# Nanobody design against a PaaX family regulator domain

The target is a PaaX family transcriptional regulator C-terminal domain-containing protein from Actinomycetes.

Target sequence: MQAGQARRVDPAGSAGEERDLIAQAWDLAAIRPLFTDFVERFAGLDPATDEDAFVARLRMVHAWRLVFDRDPRLPVEFLPPDWPGTAATDLFIDNWLTWYEAADRWWRGLCAG

Starting nanobody, numbered sequentially rather than by an antibody scheme: QVQLVESGGGLVQAGGSLRLSCAASGSSISYYNSGWYRQAPGKERELVAAINIKGSTDYADSVKGRFTISRDNAKNTVYLQMNSLKPEDTAVYYCNFNVRFNGLGRPGPGAYWGKGTPVTVSS

The two are predicted to dock like this:
């Protein structure tokens, strides 16, 4: 990655030119599949048991850490309009909330033991 | 954050047609399963039509053959074409986006909803 961290960008400049420079500096083409692979992996999961929900949440948190470390965290106006970051974040939150009660039941059952 | 704005509702005579639009901002619709739901006064919100990210569609039995869900990725918009409208189609229609398709009825807790567009079908 040529720049590592975003330089301060002149707000009066062209957003299209800035997007092109940012795409080159962050190699967005290499980062995009990390997000789309995350979405593909976790969008279809529907854990059947409390244990399966607990395991799914752990696996998702682990996978998300790897994706999150590469997230450029740029304002949306500097990313391609079809950038997958919002959808990947939505999926993480939706799964985390959807699986919460089942996973918590499993954990509390282990602790009561 | 995804924001959804519905439009195209209104008053129409039985047998008439309306086209509802759901314009999305904040993300591409190509990453989301989409649906139209409706809620009549005193009733629960029900799924009317859904389209998943692969383009497969599903419809409530009460609207099959009359309603068509579609999307235009270039306009970032989901549509519901409503033909042969009946008084029992009177409801507020809501657009819904979610990254998970949780089946008919109830989307997941992270789903996005519009504010709704009212449709009244007079006899």
């Amino acid at each position: 990655m040529q720049a590592g961290q975003a330089r301060r960008v002149d707000p009066a400049g062209s957003a299209g030119e800035e997007r092109d420079l940012i795409a080159q500096a962050w190699d967005l083409a290499a980062i995009r599949p990390l997000f789309t692979d995350f979405v593909e992996r976790f969008a279809g999961l529907d854990p059947a048991t409390d244990e399966d929900a607990f395991v799914a949440r752990l696996r998702m948190v682990h996978a998300w850490r790897l994706v999150f470390d590469r997230d450029p965290r740029l304002p949306v106006e500097f990313l391609p309009p079809d950038w997958p970051g919002t959808a990947a974040t939505d999926l993480f939150i939706d799964n985390w909330l959807t699986w919460y009660e089942a996973a918590d039941r499993w954990w509390r059952g282990l602790c009561a033991g | 954050q995804v924001q959804l704005v519905e439009s195209g509702g209104g008053l129409v005579q039985a047998g008439g047609s309306l086209r509802l639009s759901c314009a999305a901002s904040g993300s591409s619709i190509s990453y989301y399963n989409s649906g139209w739901y409706r809620q009549a006064p005193g009733k629960e919100r029900e799924l009317v039509a859904a389209i998943n990210i692969k383009g497969s569609t599903d419809y409530a039995d009460s609207v099959k053959g009359r309603f068509t869900i579609s999307r235009d990725n270039a306009k970032n918009t989901v549509y519901l074409q409503m033909n042969s409208l009946k008084p029992e189609d009177t409801a507020v229609y809501y657009c819904n986006f979610n990254v998970r398709f949780n089946g008919l009825g109830r989307p997941g807790p992270g789903a996005y909803w519009g504010k709704g567009t009212p449709v009244t079908v007079s006899s």

All structures and outcomes here are a model's predictions, unverified by experiment.

## Y31H and V99L

With the starting nanobody as the template, what follows from Y31H in CDR1 and V99L in CDR3?

Predicted affinity is lower. In the template, Y31 hydrogen-bonds to the backbone of target D82 and lies against D82, W83, P84 and A87, while V99 meets target A87, D90 and L91. The edited nanobody cannot be placed reliably. A smaller, more polar ring or a longer aliphatic side chain could each be responsible.

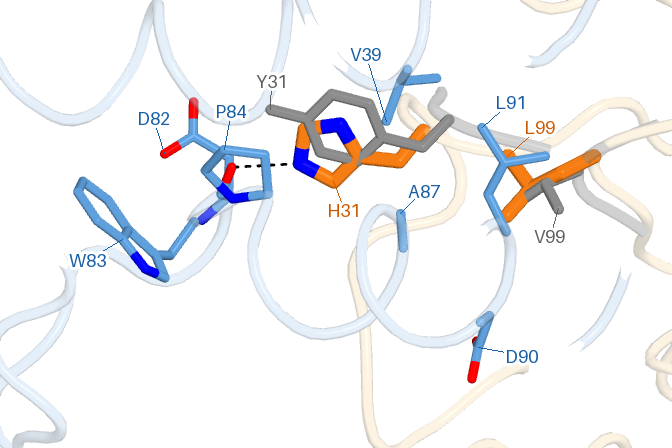
Y31H and V99L near target D82, P84, A87 and L91, with old side chains gray, new ones orange and target residues blue. Dashes in these pictures mark polar contacts in a single prediction; the text follows the consensus of the predictions, so the two can differ.

## Y31R and Y32L

What happens when these neighboring CDR1 tyrosines become arginine and leucine?

The design scores far below the template, and its binding pose is uncertain. Besides the ring at 31, it gives up Y32, which touches target A87 and hydrogen-bonds to D90. Leucine cannot form that side-chain bond, and flexible arginine may be a poor substitute for a flat ring.

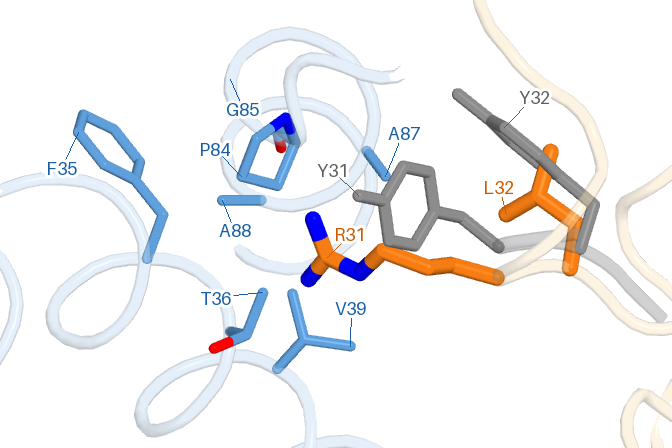
Y31R and Y32L laid onto the template's pose, near target V39, P84 and A87.

## P109V and G110N

How does CDR3 respond to valine at 109 and asparagine at 110?

Predicted affinity is about the same, so the template stays. V109 trades proline's contact with target T98 for contact and a backbone hydrogen bond with D94. N110 keeps glycine's backbone bond to D94, rests against I93 and D94, and bonds to the backbone of D90. Binder V99 loses target A87, and the gains and losses may cancel.

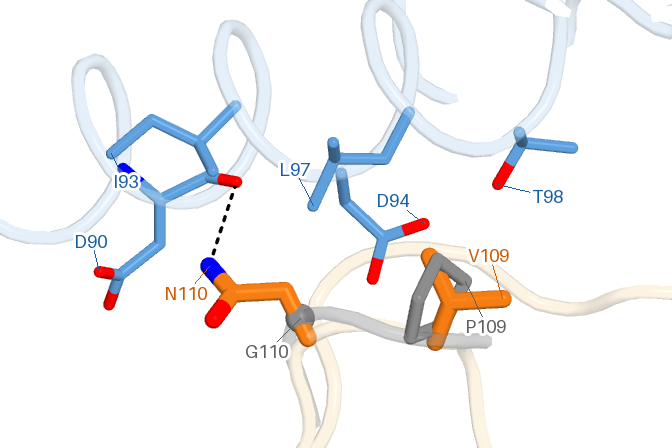
P109V and G110N beside target D90, I93, D94 and L97.

## R100H and G108A

What is the effect of histidine at 100 and alanine at 108 in CDR3?

The pair is predicted to diminish binding. H100 still contacts target D94, N95 and T98, but lacks arginine's salt bridge to D46 and hydrogen bond to the L45 backbone. A108 has no lasting contact, and binder G26 loses its backbone bond to target T86. Histidine's shorter reach is a plausible cause, though alanine could also constrain the loop.

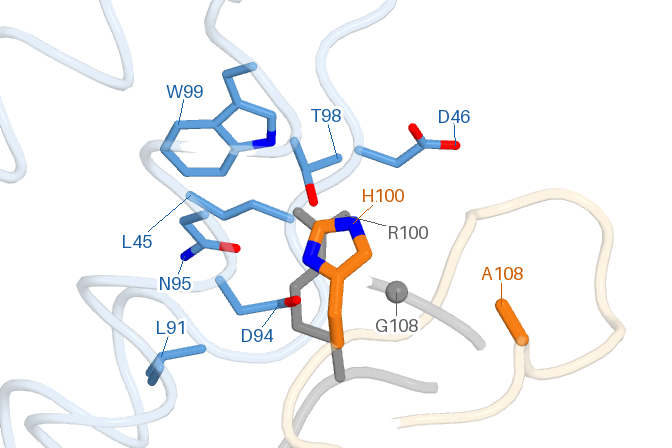
R100H and G108A with target L45, D46, D94 and N95.

## Y32K and R100K

How does a design with lysines at 32 in CDR1 and 100 in CDR3 fare?

It scores far below the template, with no dependable pose. Lysine might seem suited to target D90 and D46, but it has neither tyrosine's ring nor arginine's broad hydrogen-bonding group. Positive charge alone appears insufficient in at least one of these positions.

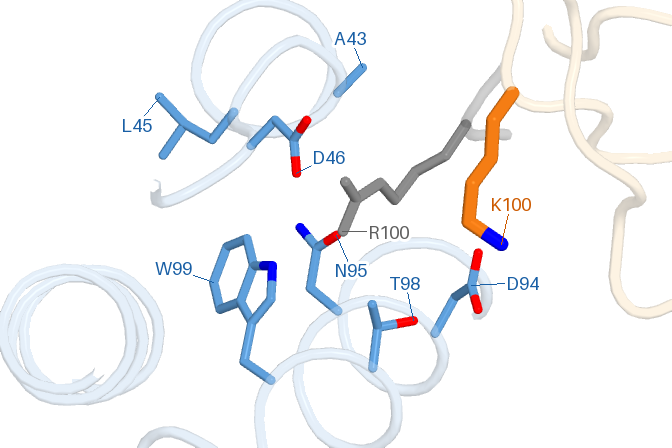
R100K laid onto the template's pose, near target L45, D46 and N95.

## S27L and Y31T

What comes of enlarging residue 27 and shrinking residue 31 in CDR1?

Predicted affinity is lower, and the model cannot settle on a pose. In the template, small S27 sits against target T86, where leucine might be awkward. Threonine at 31 retains a hydroxyl but probably cannot span the surface that tyrosine covers.

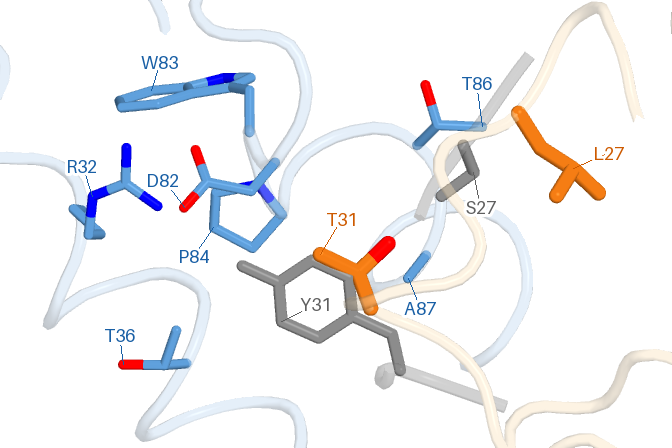
S27L and Y31T near target D82, P84, T86 and A87.

## F101W and G110N

What if G110N is paired with a larger CDR3 aromatic, F101W?

This design scores above the template and replaces it. N110 again meets target I93 and D94 and hydrogen-bonds to the D90 backbone, which glycine has no side chain to do. Binder P109 shifts its contact from target T98 to D94. Neither ring at 101 touches the target consistently, so N110 is the likelier contributor, though it is not tested alone.

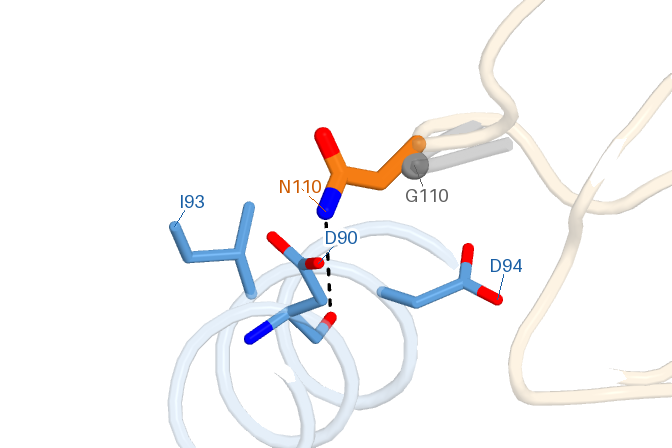
G110N beside target D90, I93 and D94.

## L104P

What does proline do at position 104 of CDR3?

It is predicted to boost binding and joins the template. Neither leucine nor proline has a stable target contact here, and binder P109 even loses its contact with target D94. The contacts do not explain the gain, but proline may stiffen the loop in a useful shape.

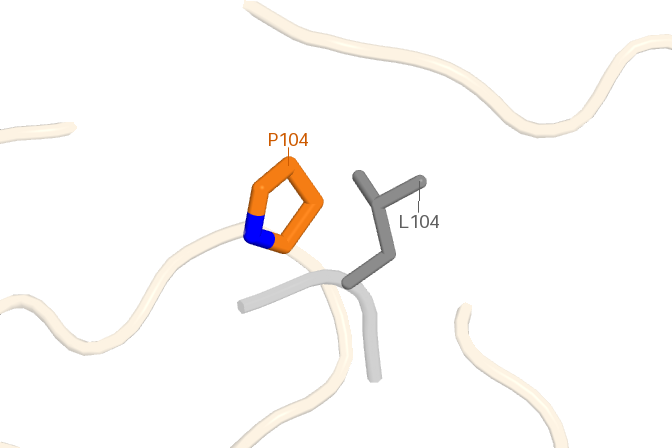
L104P, with no target residue close enough to be drawn.

## Y31F and P109R

What results from removing the hydroxyl of CDR1's Y31 while putting arginine at 109 in CDR3?

The design scores level with the template and is not adopted. F31 loses the hydrogen bond to target D82 but covers D82, W83, P84 and A87. R109 touches target L97 and T98 and bonds through its backbone to D94, while binder W101 gains a backbone bond with target A43. The ring at 31 seems more important than its hydroxyl, although these gains could mask a cost.

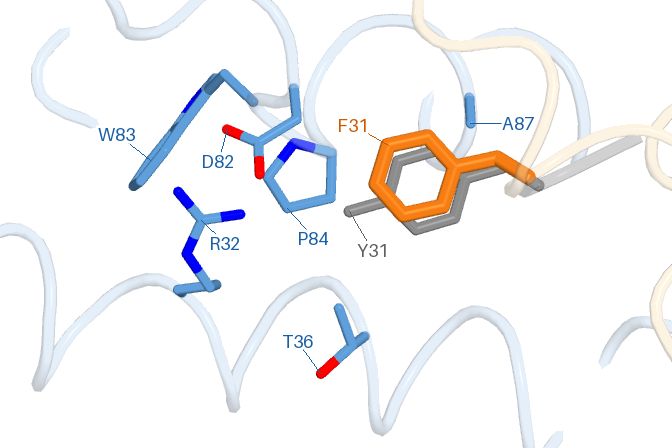
Y31F near target D82, W83, P84 and A87.

## Y31D

How does aspartate alone at CDR1 position 31 compare with tyrosine?

Predicted affinity is lower. D31 touches only target A87, giving up P84 and all contact with D82. This single edit shows that the position matters. A short, charged side chain probably covers the patch poorly and may be repelled by nearby target aspartates.

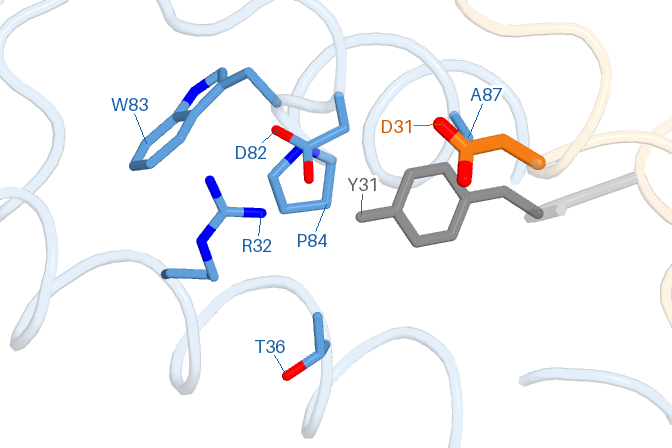
Y31D near target D82, P84 and A87.

## I53T and W101F

What happens when CDR2 takes threonine at 53 and CDR3 returns to phenylalanine at 101?

Predicted affinity hardly changes, and the template keeps I53 and W101. Neither residue at 53 engages the target steadily. F101 forms a backbone-to-backbone hydrogen bond with target A43, which needs no particular side chain. Tryptophan therefore looks dispensable in this setting.

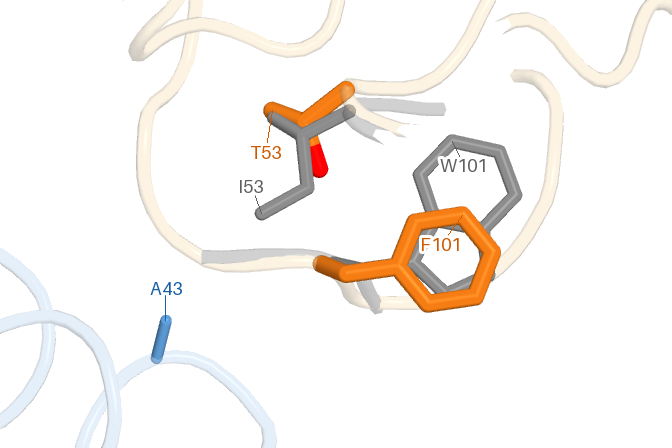
I53T and W101F, with target A43.

## V99P and G103D

How do proline at 99 and aspartate at 103 affect CDR3?

Together they are predicted to boost binding, and both enter the template. P99 keeps valine's contacts with target D90 and L91 and adds D94, while D103 makes no lasting contact. Binder R100 settles against target N95 and T98, and binder W101 reaches target V39. R100 also loses its salt bridge to target D46, so that bridge appears not to be essential.

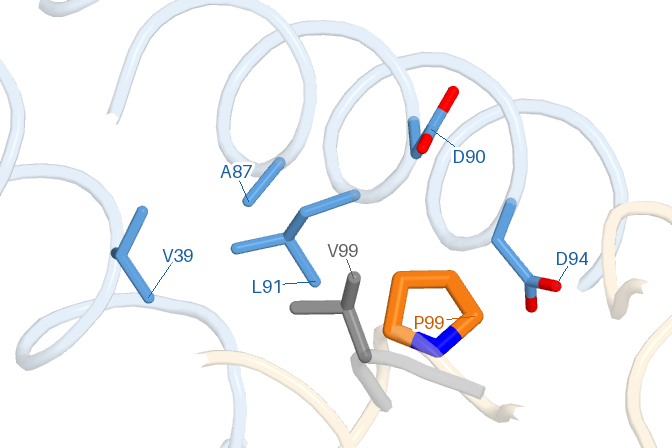
V99P with target V39, D90, L91 and D94.

## P99V

What does restoring valine at 99 do when D103 stays?

The design scores below the template, which isolates a benefit from proline. V99 touches target A87 instead of D94. Elsewhere, binder Y32 fits less closely against target D90, W101 leaves target V39, and N110 loses its backbone bond to target D94. Proline's rigid ring plausibly positions the surrounding loop.

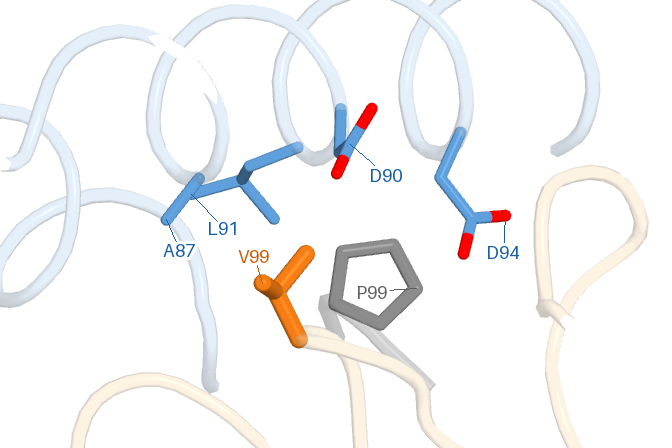
P99V beside target A87, D90, L91 and D94.

## S28Y and Y112H

What follows from tyrosine at 28 in CDR1 and histidine at 112 in CDR3?

Predicted affinity is essentially unchanged, so neither edit is kept. Y28 touches target D82 as serine does, and H112 preserves tyrosine's contact and hydrogen bond with target D90. Binder A111 adds a backbone bond to target D94. Both positions seem to tolerate replacements that do the same job.

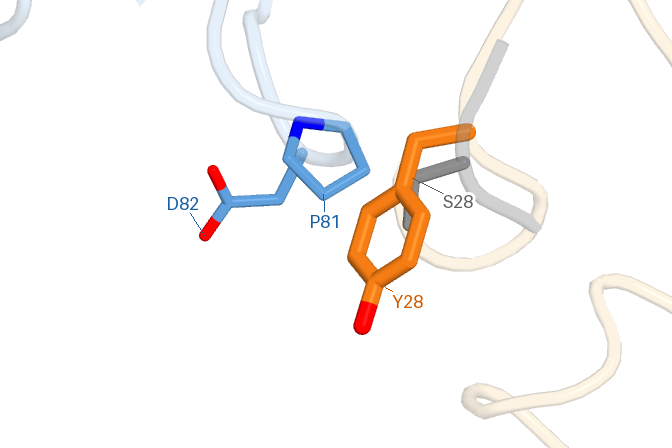
S28Y beside target P81 and D82.

## S27T and Y31V

How does CDR1 fare with β-branched residues at 27 and 31?

The design scores far below the template. V31 still touches target P84 and A87 but cannot bond to D82. T27 only grazes target P81 and T86, and binder G26 loses its backbone bond to T86. Since F31 also lacks the D82 bond, the missing ring or the loosened hold on T86 is a likelier explanation.

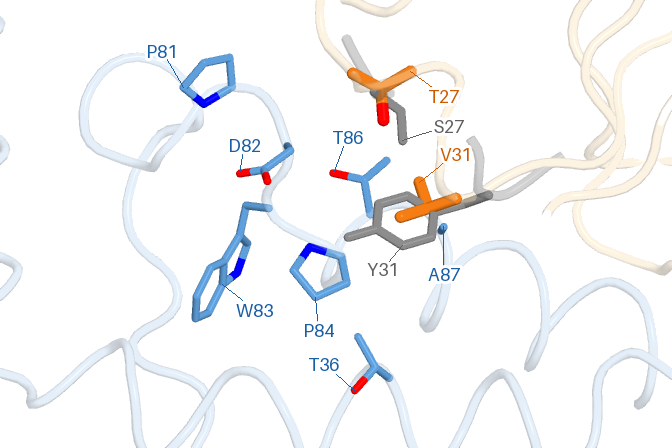
S27T and Y31V near target P81, P84, T86 and A87.

## G108A and N110I

What is the effect of making CDR3 more hydrophobic at 108 and 110?

The pair is predicted to diminish binding sharply. A108, like glycine, only brushes target D94. I110 lies against target D90, I93 and D94, but cannot make asparagine's hydrogen bond to the D90 backbone. Binder G26 and S27 also lose target T86, and W101 loses target V39. Either edit could be unsettling the wider interface.

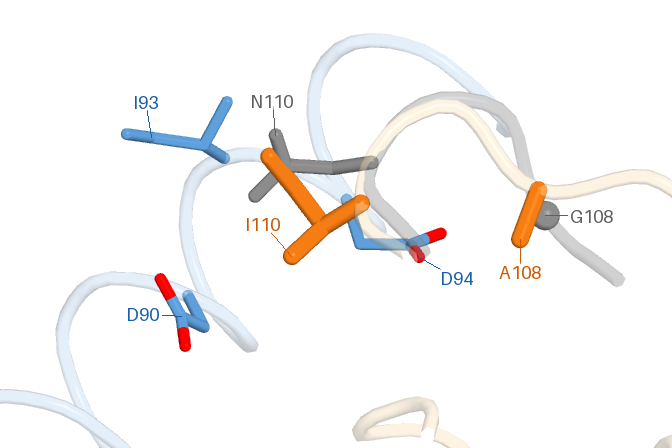
G108A and N110I near target D90, I93 and D94.

## N102D and N110K

What happens when these CDR3 asparagines take opposite charges?

Predicted affinity is lower, and the template stands. D102 touches target G44 just as asparagine does. K110 gains a salt bridge with target D90 but loses the hydrogen bond to its backbone. That may be a poor trade, though the added negative charge at 102 could also hurt.

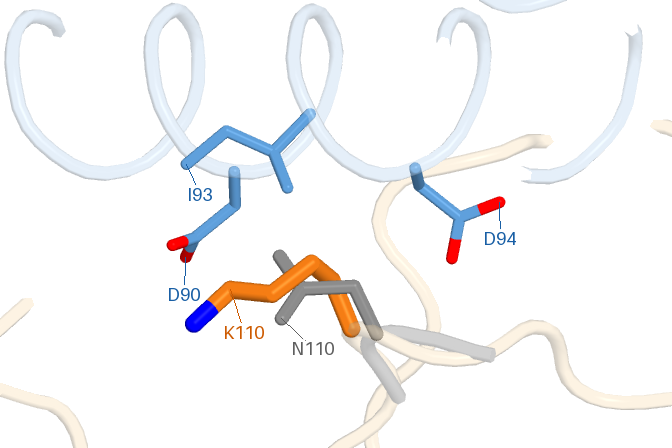
N110K beside target D90, I93 and D94.

## What the predictions favor

The best design carries V99P, F101W, G103D, L104P and G110N, all in CDR3. It scores far above the starting nanobody, and its interface is modelled with confidence.

Final sequence: QVQLVESGGGLVQAGGSLRLSCAASGSSISYYNSGWYRQAPGKERELVAAINIKGSTDYADSVKGRFTISRDNAKNTVYLQMNSLKPEDTAVYYCNFNPRWNDPGRPGPNAYWGKGTPVTVSS

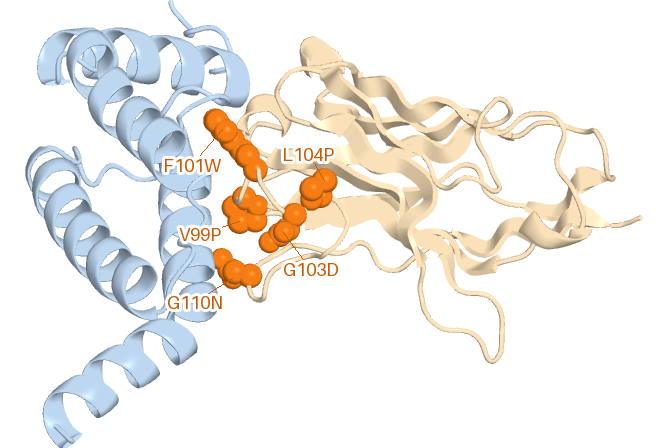
The final complex, with the target pale blue, the binder pale orange and side chains that differ from the start as orange spheres.

In CDR1, the predictions favor a large, largely nonpolar ring at 31, tyrosine or phenylalanine, over target P84 and A87. They also support keeping Y32 against target D90, and G26 and S27 against target T86, although 27 and 32 change only alongside other edits.

In CDR3, they favor proline at 99 against target D90, L91 and D94, and proline at 104, probably for loop shape. Arginine at 100 suits target D94, N95 and T98, and asparagine at 110 supplies a neutral hydrogen-bond donor for the D90 backbone. Position 112 accepts tyrosine or histidine as a partner for target D90. W101 ends up against target V39, E40 and A43, though its advantage over phenylalanine is unproven.

The predictions argue against small or charged residues at 31 and, less directly, against alanine at 108 and isoleucine or lysine at 110. Although the site is rich in aspartates, no design that introduces lysine or arginine scores above its template. Close fit, well-placed hydrogen bonds and a stiffer CDR3 appear to count for more than added positive charge.